User: A tryptophan sits in a helix at this site on a phage tail assembly chaperone from Hyphomicrobiales. What does the surface around it want from a binder?

The target is: MKTYAKFDDGHPDGFWREDLFPVRPDGARHPDIPADAVEITEAQWRDFVDHPGRRIWQDGAVVAYDPPPPPLTESDYSRAVQAHLDAKARERRYDSIQAAVTYRGDPNAQFAAEAEALIAWRSAVWTYATAQLAAVEAGEREQPTVEAFLAELPVFEWPD

The starting 87-residue minibinder is: DEEVKLLLLRFLSQKPAKKGFEKMALKVLDVAKDSSDPKLKEEVVYRVINMVKAYASEEDYDLIVDFAEENFPESLVERVLEKIFSQ

Predicted starting complex, target first:
Amino acid sequence: MKTYAKFDDGHPDGFWREDLFPVRPDGARHPDIPADAVEITEAQWRDFVDHPGRRIWQDGAVVAYDPPPPPLTESDYSRAVQAHLDAKARERRYDSIQAAVTYRGDPNAQFAAEAEALIAWRSAVWTYATAQLAAVEAGEREQPTVEAFLAELPVFEWPD
Amino acid sequence: DEEVKLLLLRFLSQKPAKKGFEKMALKVLDVAKDSSDPKLKEEVVYRVINMVKAYASEEDYDLIVDFAEENFPESLVERVLEKIFSQ
């Protein structure tokens, strides 16, 4: 199966498969296929469509391309921060940090102390996170990866 | 199912990120949702979302994913998204 392709700086700019754009009865190329389109193999076309945005055309060959990562949203960071807080609470068998903080003032002194520590930590984490995300939005700091951002958060230590 | 396959081929053979790209994606999904072939349905959903993820805006991506979640089995869409984000 012949396929024709057009590229913009190596990036796919259109494909015309011969089964959709058949050769004319006189042997001429289908009129909708650009005159400057290059012929590619079915295997090459498959490689492009199996890896959208991750293949380019270079010197007559399909070559791997690693696009820049898409922008992260505030929601992506907030979701990661919340998961981080909940994971800490689960170390002591609380269902979530939201559940753990309900033990504030509990008759069991250990539960009460843990809840107070988690309340303070949760506040420090969100105070830091909201300030830093505002700084990223304002262009005052470079946008971090989620992993790097979580590593910056205030560290929690369980009370003894 | 031949109509679904032809629409998918046309979608995969068009200029990526052209005006109306998201509408063609929705059209392919809309026709595929009625197919009785579960393998074809899953392949179509995979191919459309993967292409839209690579070339469309975040807004159009969300719209396409929402349509798939509304019109295809939850387990099918979950498998597709897992595959896309594990690549």

Reply: Every structure and every judgment about binding here comes from computation, not experiment. At the start, binder L9 rests against that tryptophan, target W45, while the loop after helix 1 runs beside a target strand. Binder helix 3 gathers around target P52. Each mutant is made from, and compared with, the best design so far, called the baseline.

User: What do the binder mutations S13L and F21I do?

Reply: Predicted affinity increases. In the binder loop, S13 offers only a backbone hydrogen bond to target F15, whereas leucine nestles among target F15, W16, R17, L20 and W45. Position 21, in helix 2, has no stable contact either way. Covering that largely hydrophobic patch probably explains the gain, though the mutations are not separated. Both enter the baseline.

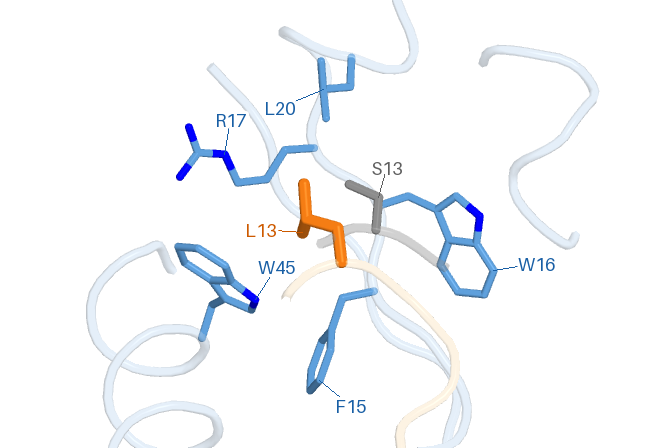
S13L with target F15, W16, R17, L20 and W45, with the old side chain gray, the new one orange and target residues blue. Here and below, any dashes link polar atoms that lie close in one sampled model; some don't hold up in repeat predictions, and the text doesn't count them.

User: What about A17G, K39E and R47F?

Reply: The predicted loss is large, and no reliable pose emerges. In helix 3, R47 forms a salt bridge with target D50 and hydrogen-bonds to the backbone of target V49. Phenylalanine's side chain can do neither. That may be the cause, although the other mutations, at positions without stable contacts, could disturb the fold.

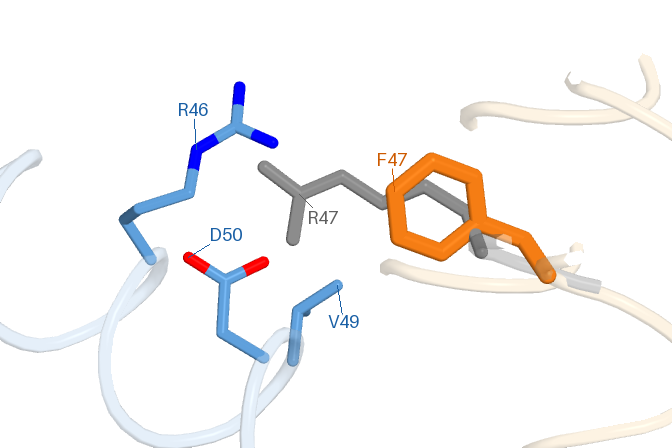
R47F beside target R46, V49 and D50.

User: And L13Q with E69P?

Reply: Predicted affinity decreases sharply, leaving the binder's placement uncertain. Glutamine brings a polar amide to the leucine's hydrophobic patch. Proline removes E69's salt bridge to target R79 and may distort helix 4. Either could be responsible.

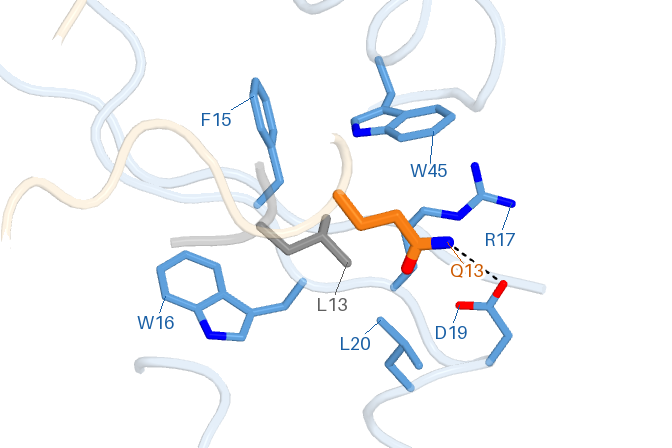
L13Q among target F15, W16, R17, L20 and W45.

User: How do P16L, K53F and F85Y fare?

Reply: They give a large predicted gain, and all join the baseline. Binder P16 touches target P12 and D13. Leucine extends that contact to target G14 and F15 and adds a backbone hydrogen bond with D13, plausibly because it has the amide hydrogen that proline lacks. Binder Q14 also pairs with the F15 backbone.

In helix 3, F53 lies against target P70 and L72, where lysine only grazes the surface. In helix 5, Y85 keeps the contacts with target D76 and V146 and adds a hydrogen bond to D76. No single mutation can claim the credit.

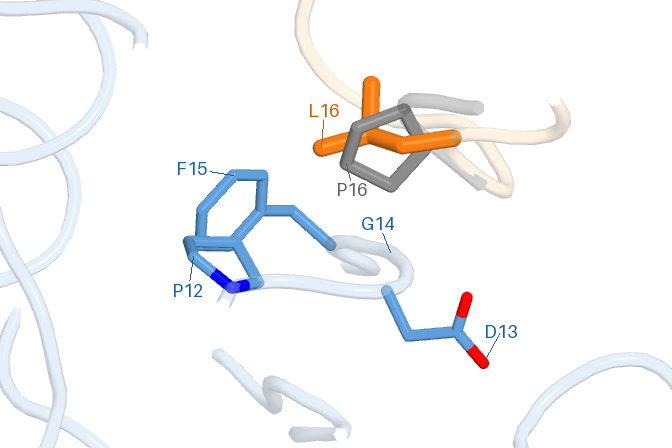
P16L along target P12, D13, G14 and F15.

User: What happens with L16I and Y55H?

Reply: There is a large predicted loss, and the binder docks differently. Position 16 leaves the target strand. Position 55, in helix 3, gives up its contact with target P52 and its hydrogen bond to the backbone of target G53. Isoleucine's branching near the backbone or histidine's shorter reach may be at fault.

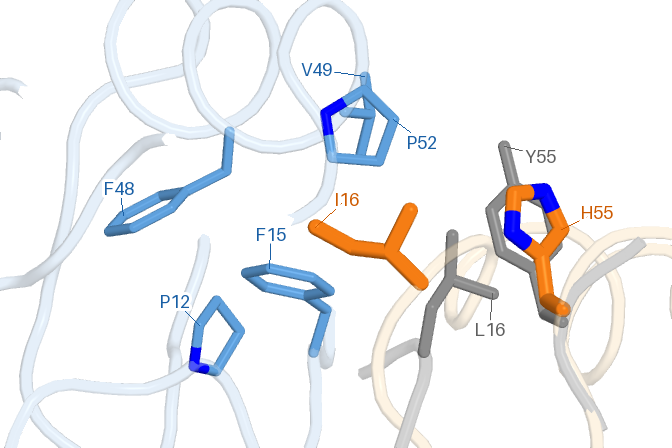
L16I and Y55H near target P12, F15, F48, V49 and P52, with the old binder laid onto the new pose.

User: What about A54L and E78Q?

Reply: Predicted affinity decreases greatly, with no dependable pose. Binder A54 sits against target P52, where leucine may be too bulky. In helix 5, glutamine removes E78's salt bridge with target R90, though it also removes a negative charge near target D86.

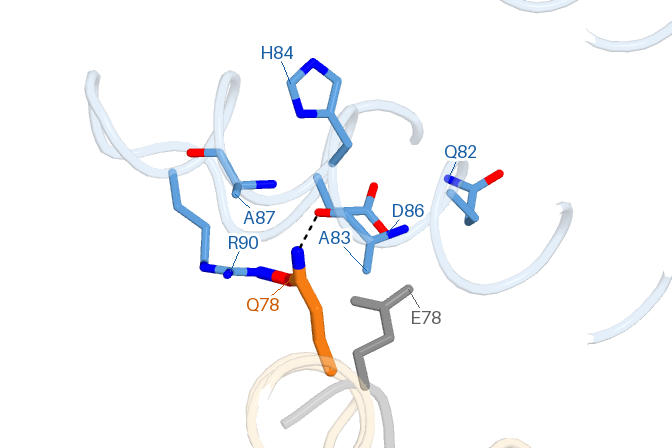
E78Q near target A83, D86 and R90.

User: How do L12I and L13I compare with the leucines?

Reply: They bring a large predicted loss. In helix 1, I12 touches target W45 and V49 but lacks L12's backbone hydrogen bond to W45. I13 keeps most of its patch and bonds to the backbone of target F15, while binder Q14 loses its bond there. Binder K15 and L16 also lose contacts with target D13. Branching next to the backbone may shift how the loop meets the strand.

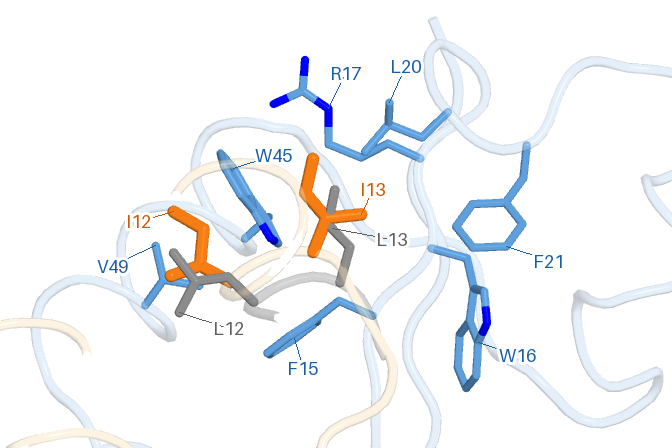
L13I and L12I with target F15, W16, R17, L20, W45 and V49.

User: And L6K, L12I and E58D together?

Reply: Predicted affinity again decreases steeply. In helix 1, K6 gives up only a faint contact with target L20, and in helix 4, D58 still touches target T73. The backbone bonds from binder positions 12 and 14 disappear once more, which casts suspicion on the shared L12I without isolating it.

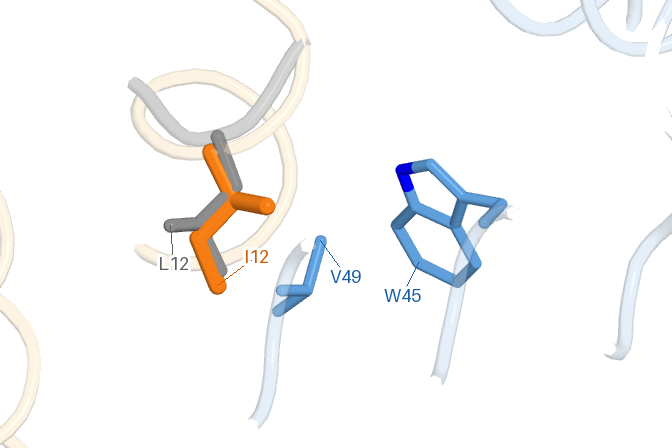
L12I beside target W45 and V49.

User: What does Y55H do alongside Y85F?

Reply: This mutant shows a large predicted loss and adopts another pose. H55 lets go of target P52 and G53, and F85 of target D76 and V146. Earlier baselines accommodate F85, while both Y55H mutants dock differently, so the histidine is the likelier cause.

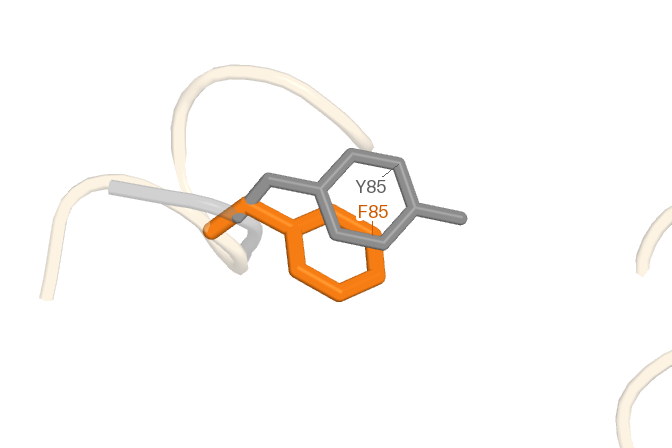
Y85F, with the old binder laid onto the new pose and no target residue near enough to draw.

User: What about R10K and E69M?

Reply: Predicted affinity is essentially unchanged, so the baseline stays. In helix 1, lysine touches target L20 just as arginine does. Methionine drops the salt bridge to target R79, which suggests that this bridge is dispensable and that the L13Q and E69P result has another cause.

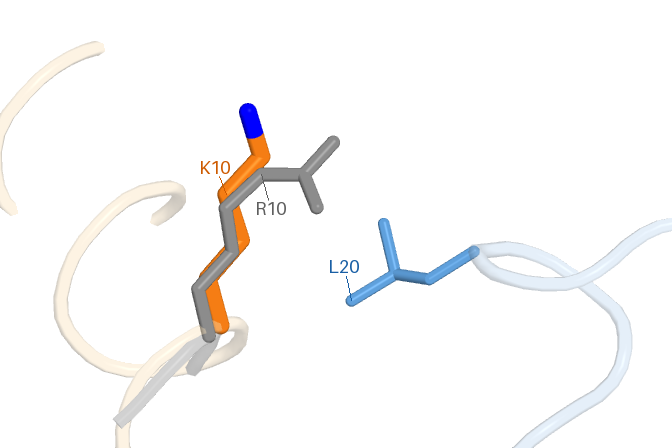
R10K next to target L20.

User: How do L9I and L12V fare?

Reply: A large predicted loss follows. L9 lies against target L20 and W45, whereas isoleucine only skims target R17 and L20. V12 touches target W45 and V49, but the backbone bonds from binder positions 12 and 14 vanish again. Valine branches like isoleucine, so position 12 may tolerate that shape poorly.

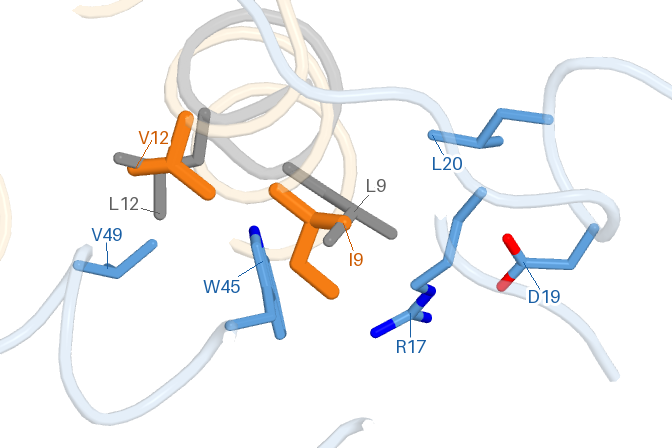
L12V and L9I with target R17, L20, W45 and V49.

User: And S75D with S86Y?

Reply: Predicted affinity increases, and both helix 5 mutations are carried forward. S86 has no stable contact, but tyrosine reaches target L150. Position 75 only brushes target R90 before and after, and binder Y55 gains a contact with target P12. The added hydrophobic packing is a plausible explanation, though aspartate's attraction to R90 could contribute.

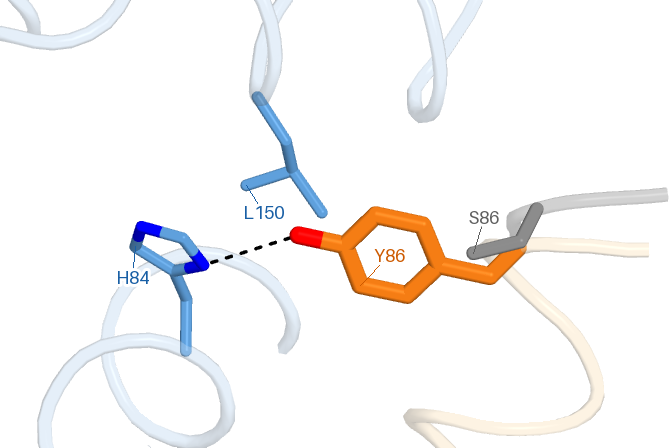
S86Y near target H84 and L150.

User: What do K15F and Y85R do?

Reply: Predicted affinity decreases substantially, and the pose shifts. In this baseline, Y85 rests on target A80 and V146, a nonpolar surface that probably suits arginine poorly, and R85 holds no contact. In the loop, K15 only grazes the target strand, and phenylalanine finds no steady partner. The backbone bonds from binder L12 and Q14 are lost too.

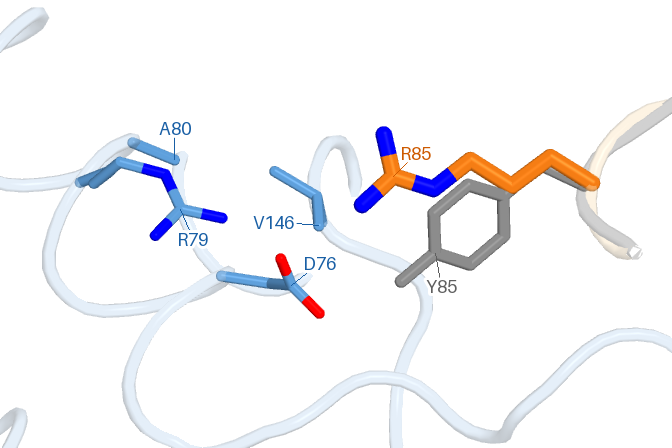
Y85R with target D76, R79, A80 and V146.

User: What about Y55M and E82R?

Reply: The predicted loss is large, with no trustworthy pose. Methionine lacks the ring and hydroxyl of Y55, which touches target P12 and P52 and bonds to target G53. E82, in helix 5, hardly reaches target A87, so Y55M seems the likelier cause, though the charge reversal may matter.

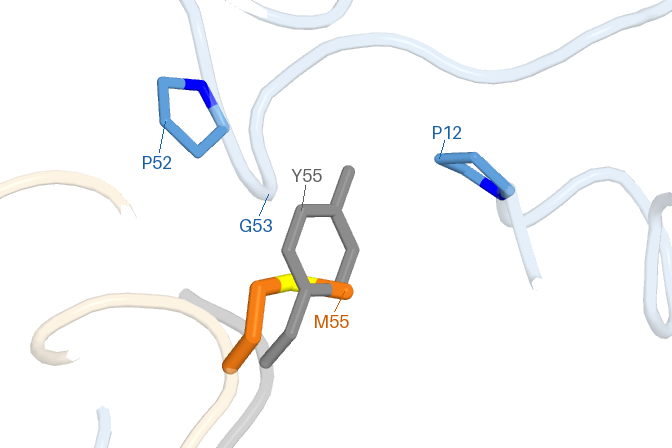
Y55M beside target P12, P52 and G53.

User: And N50Y, E58W and D62E?

Reply: Predicted affinity decreases. In helix 3, Y50 still touches target P52, and in helix 4, W58 still touches target T73, so the larger rings find no new partners. E62 loses D62's salt bridge to target R79, and binder L12 loses its backbone bond to target W45. Those changes may outweigh having less negative charge near target D76.

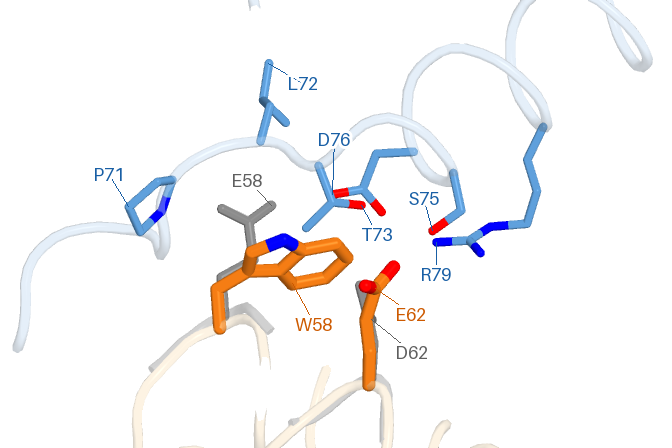
E58W and D62E near target T73, D76 and R79.

User: How do L16R and N50F fare?

Reply: They produce a large predicted loss, and the binder cannot be placed reliably. Arginine puts a long, charged side chain where leucine fits along the target strand, while phenylalanine adds bulk beside target P52. Without a pose, the contacts cannot settle the cause.

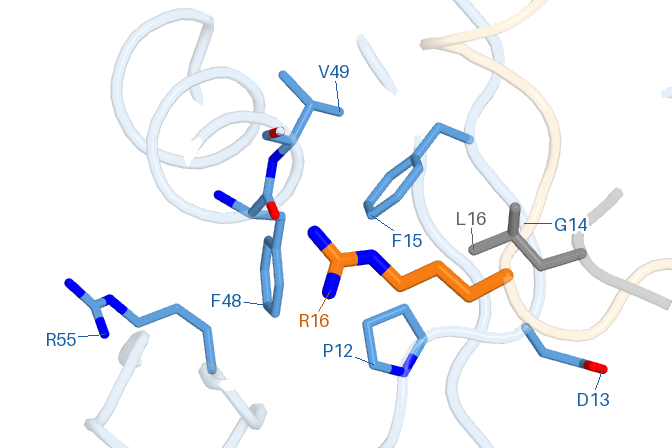
L16R near target P12, D13, G14 and F15, with the mutant laid onto the earlier design's pose.

User: Which design is best overall?

Reply: It is the baseline carrying S13L, P16L, F21I, K53F, S75D, F85Y and S86Y. It shows a large predicted gain over the start, and its interface is confidently modelled.

Its sequence is: DEEVKLLLLRFLLQKLAKKGIEKMALKVLDVAKDSSDPKLKEEVVYRVINMVFAYASEEDYDLIVDFAEENFPEDLVERVLEKIYYQ

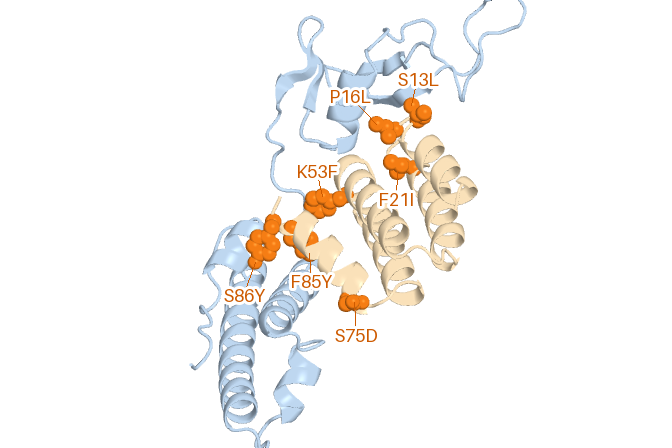
The final complex, with the target pale blue, the binder pale orange and side chains that differ from the start as orange spheres.

User: So what does this target want?

Reply: The predictions favor leucines at binder positions 9, 12 and 13 around target W45, and another at 16 along the target strand, with backbone hydrogen bonds from binder positions 12, 14 and 16. In helix 3, they favor a small A54 and a hydrogen-bonding aromatic Y55 at target P52, an aromatic F53 at target P70, and R47 opposite target D50. Binder Y85 and Y86 cover target A80, V146 and L150, while acidic binder D62 and E78 pair with target R79 and R90. Binder positions 10 and 69 appear more forgiving.

The predictions argue against isoleucine or valine at those four leucines, polar or charged side chains on the hydrophobic patches, replacing Y55, extra bulk around target P52, and proline within a helix. Because the mutations come in groups, each single-position preference remains an inference.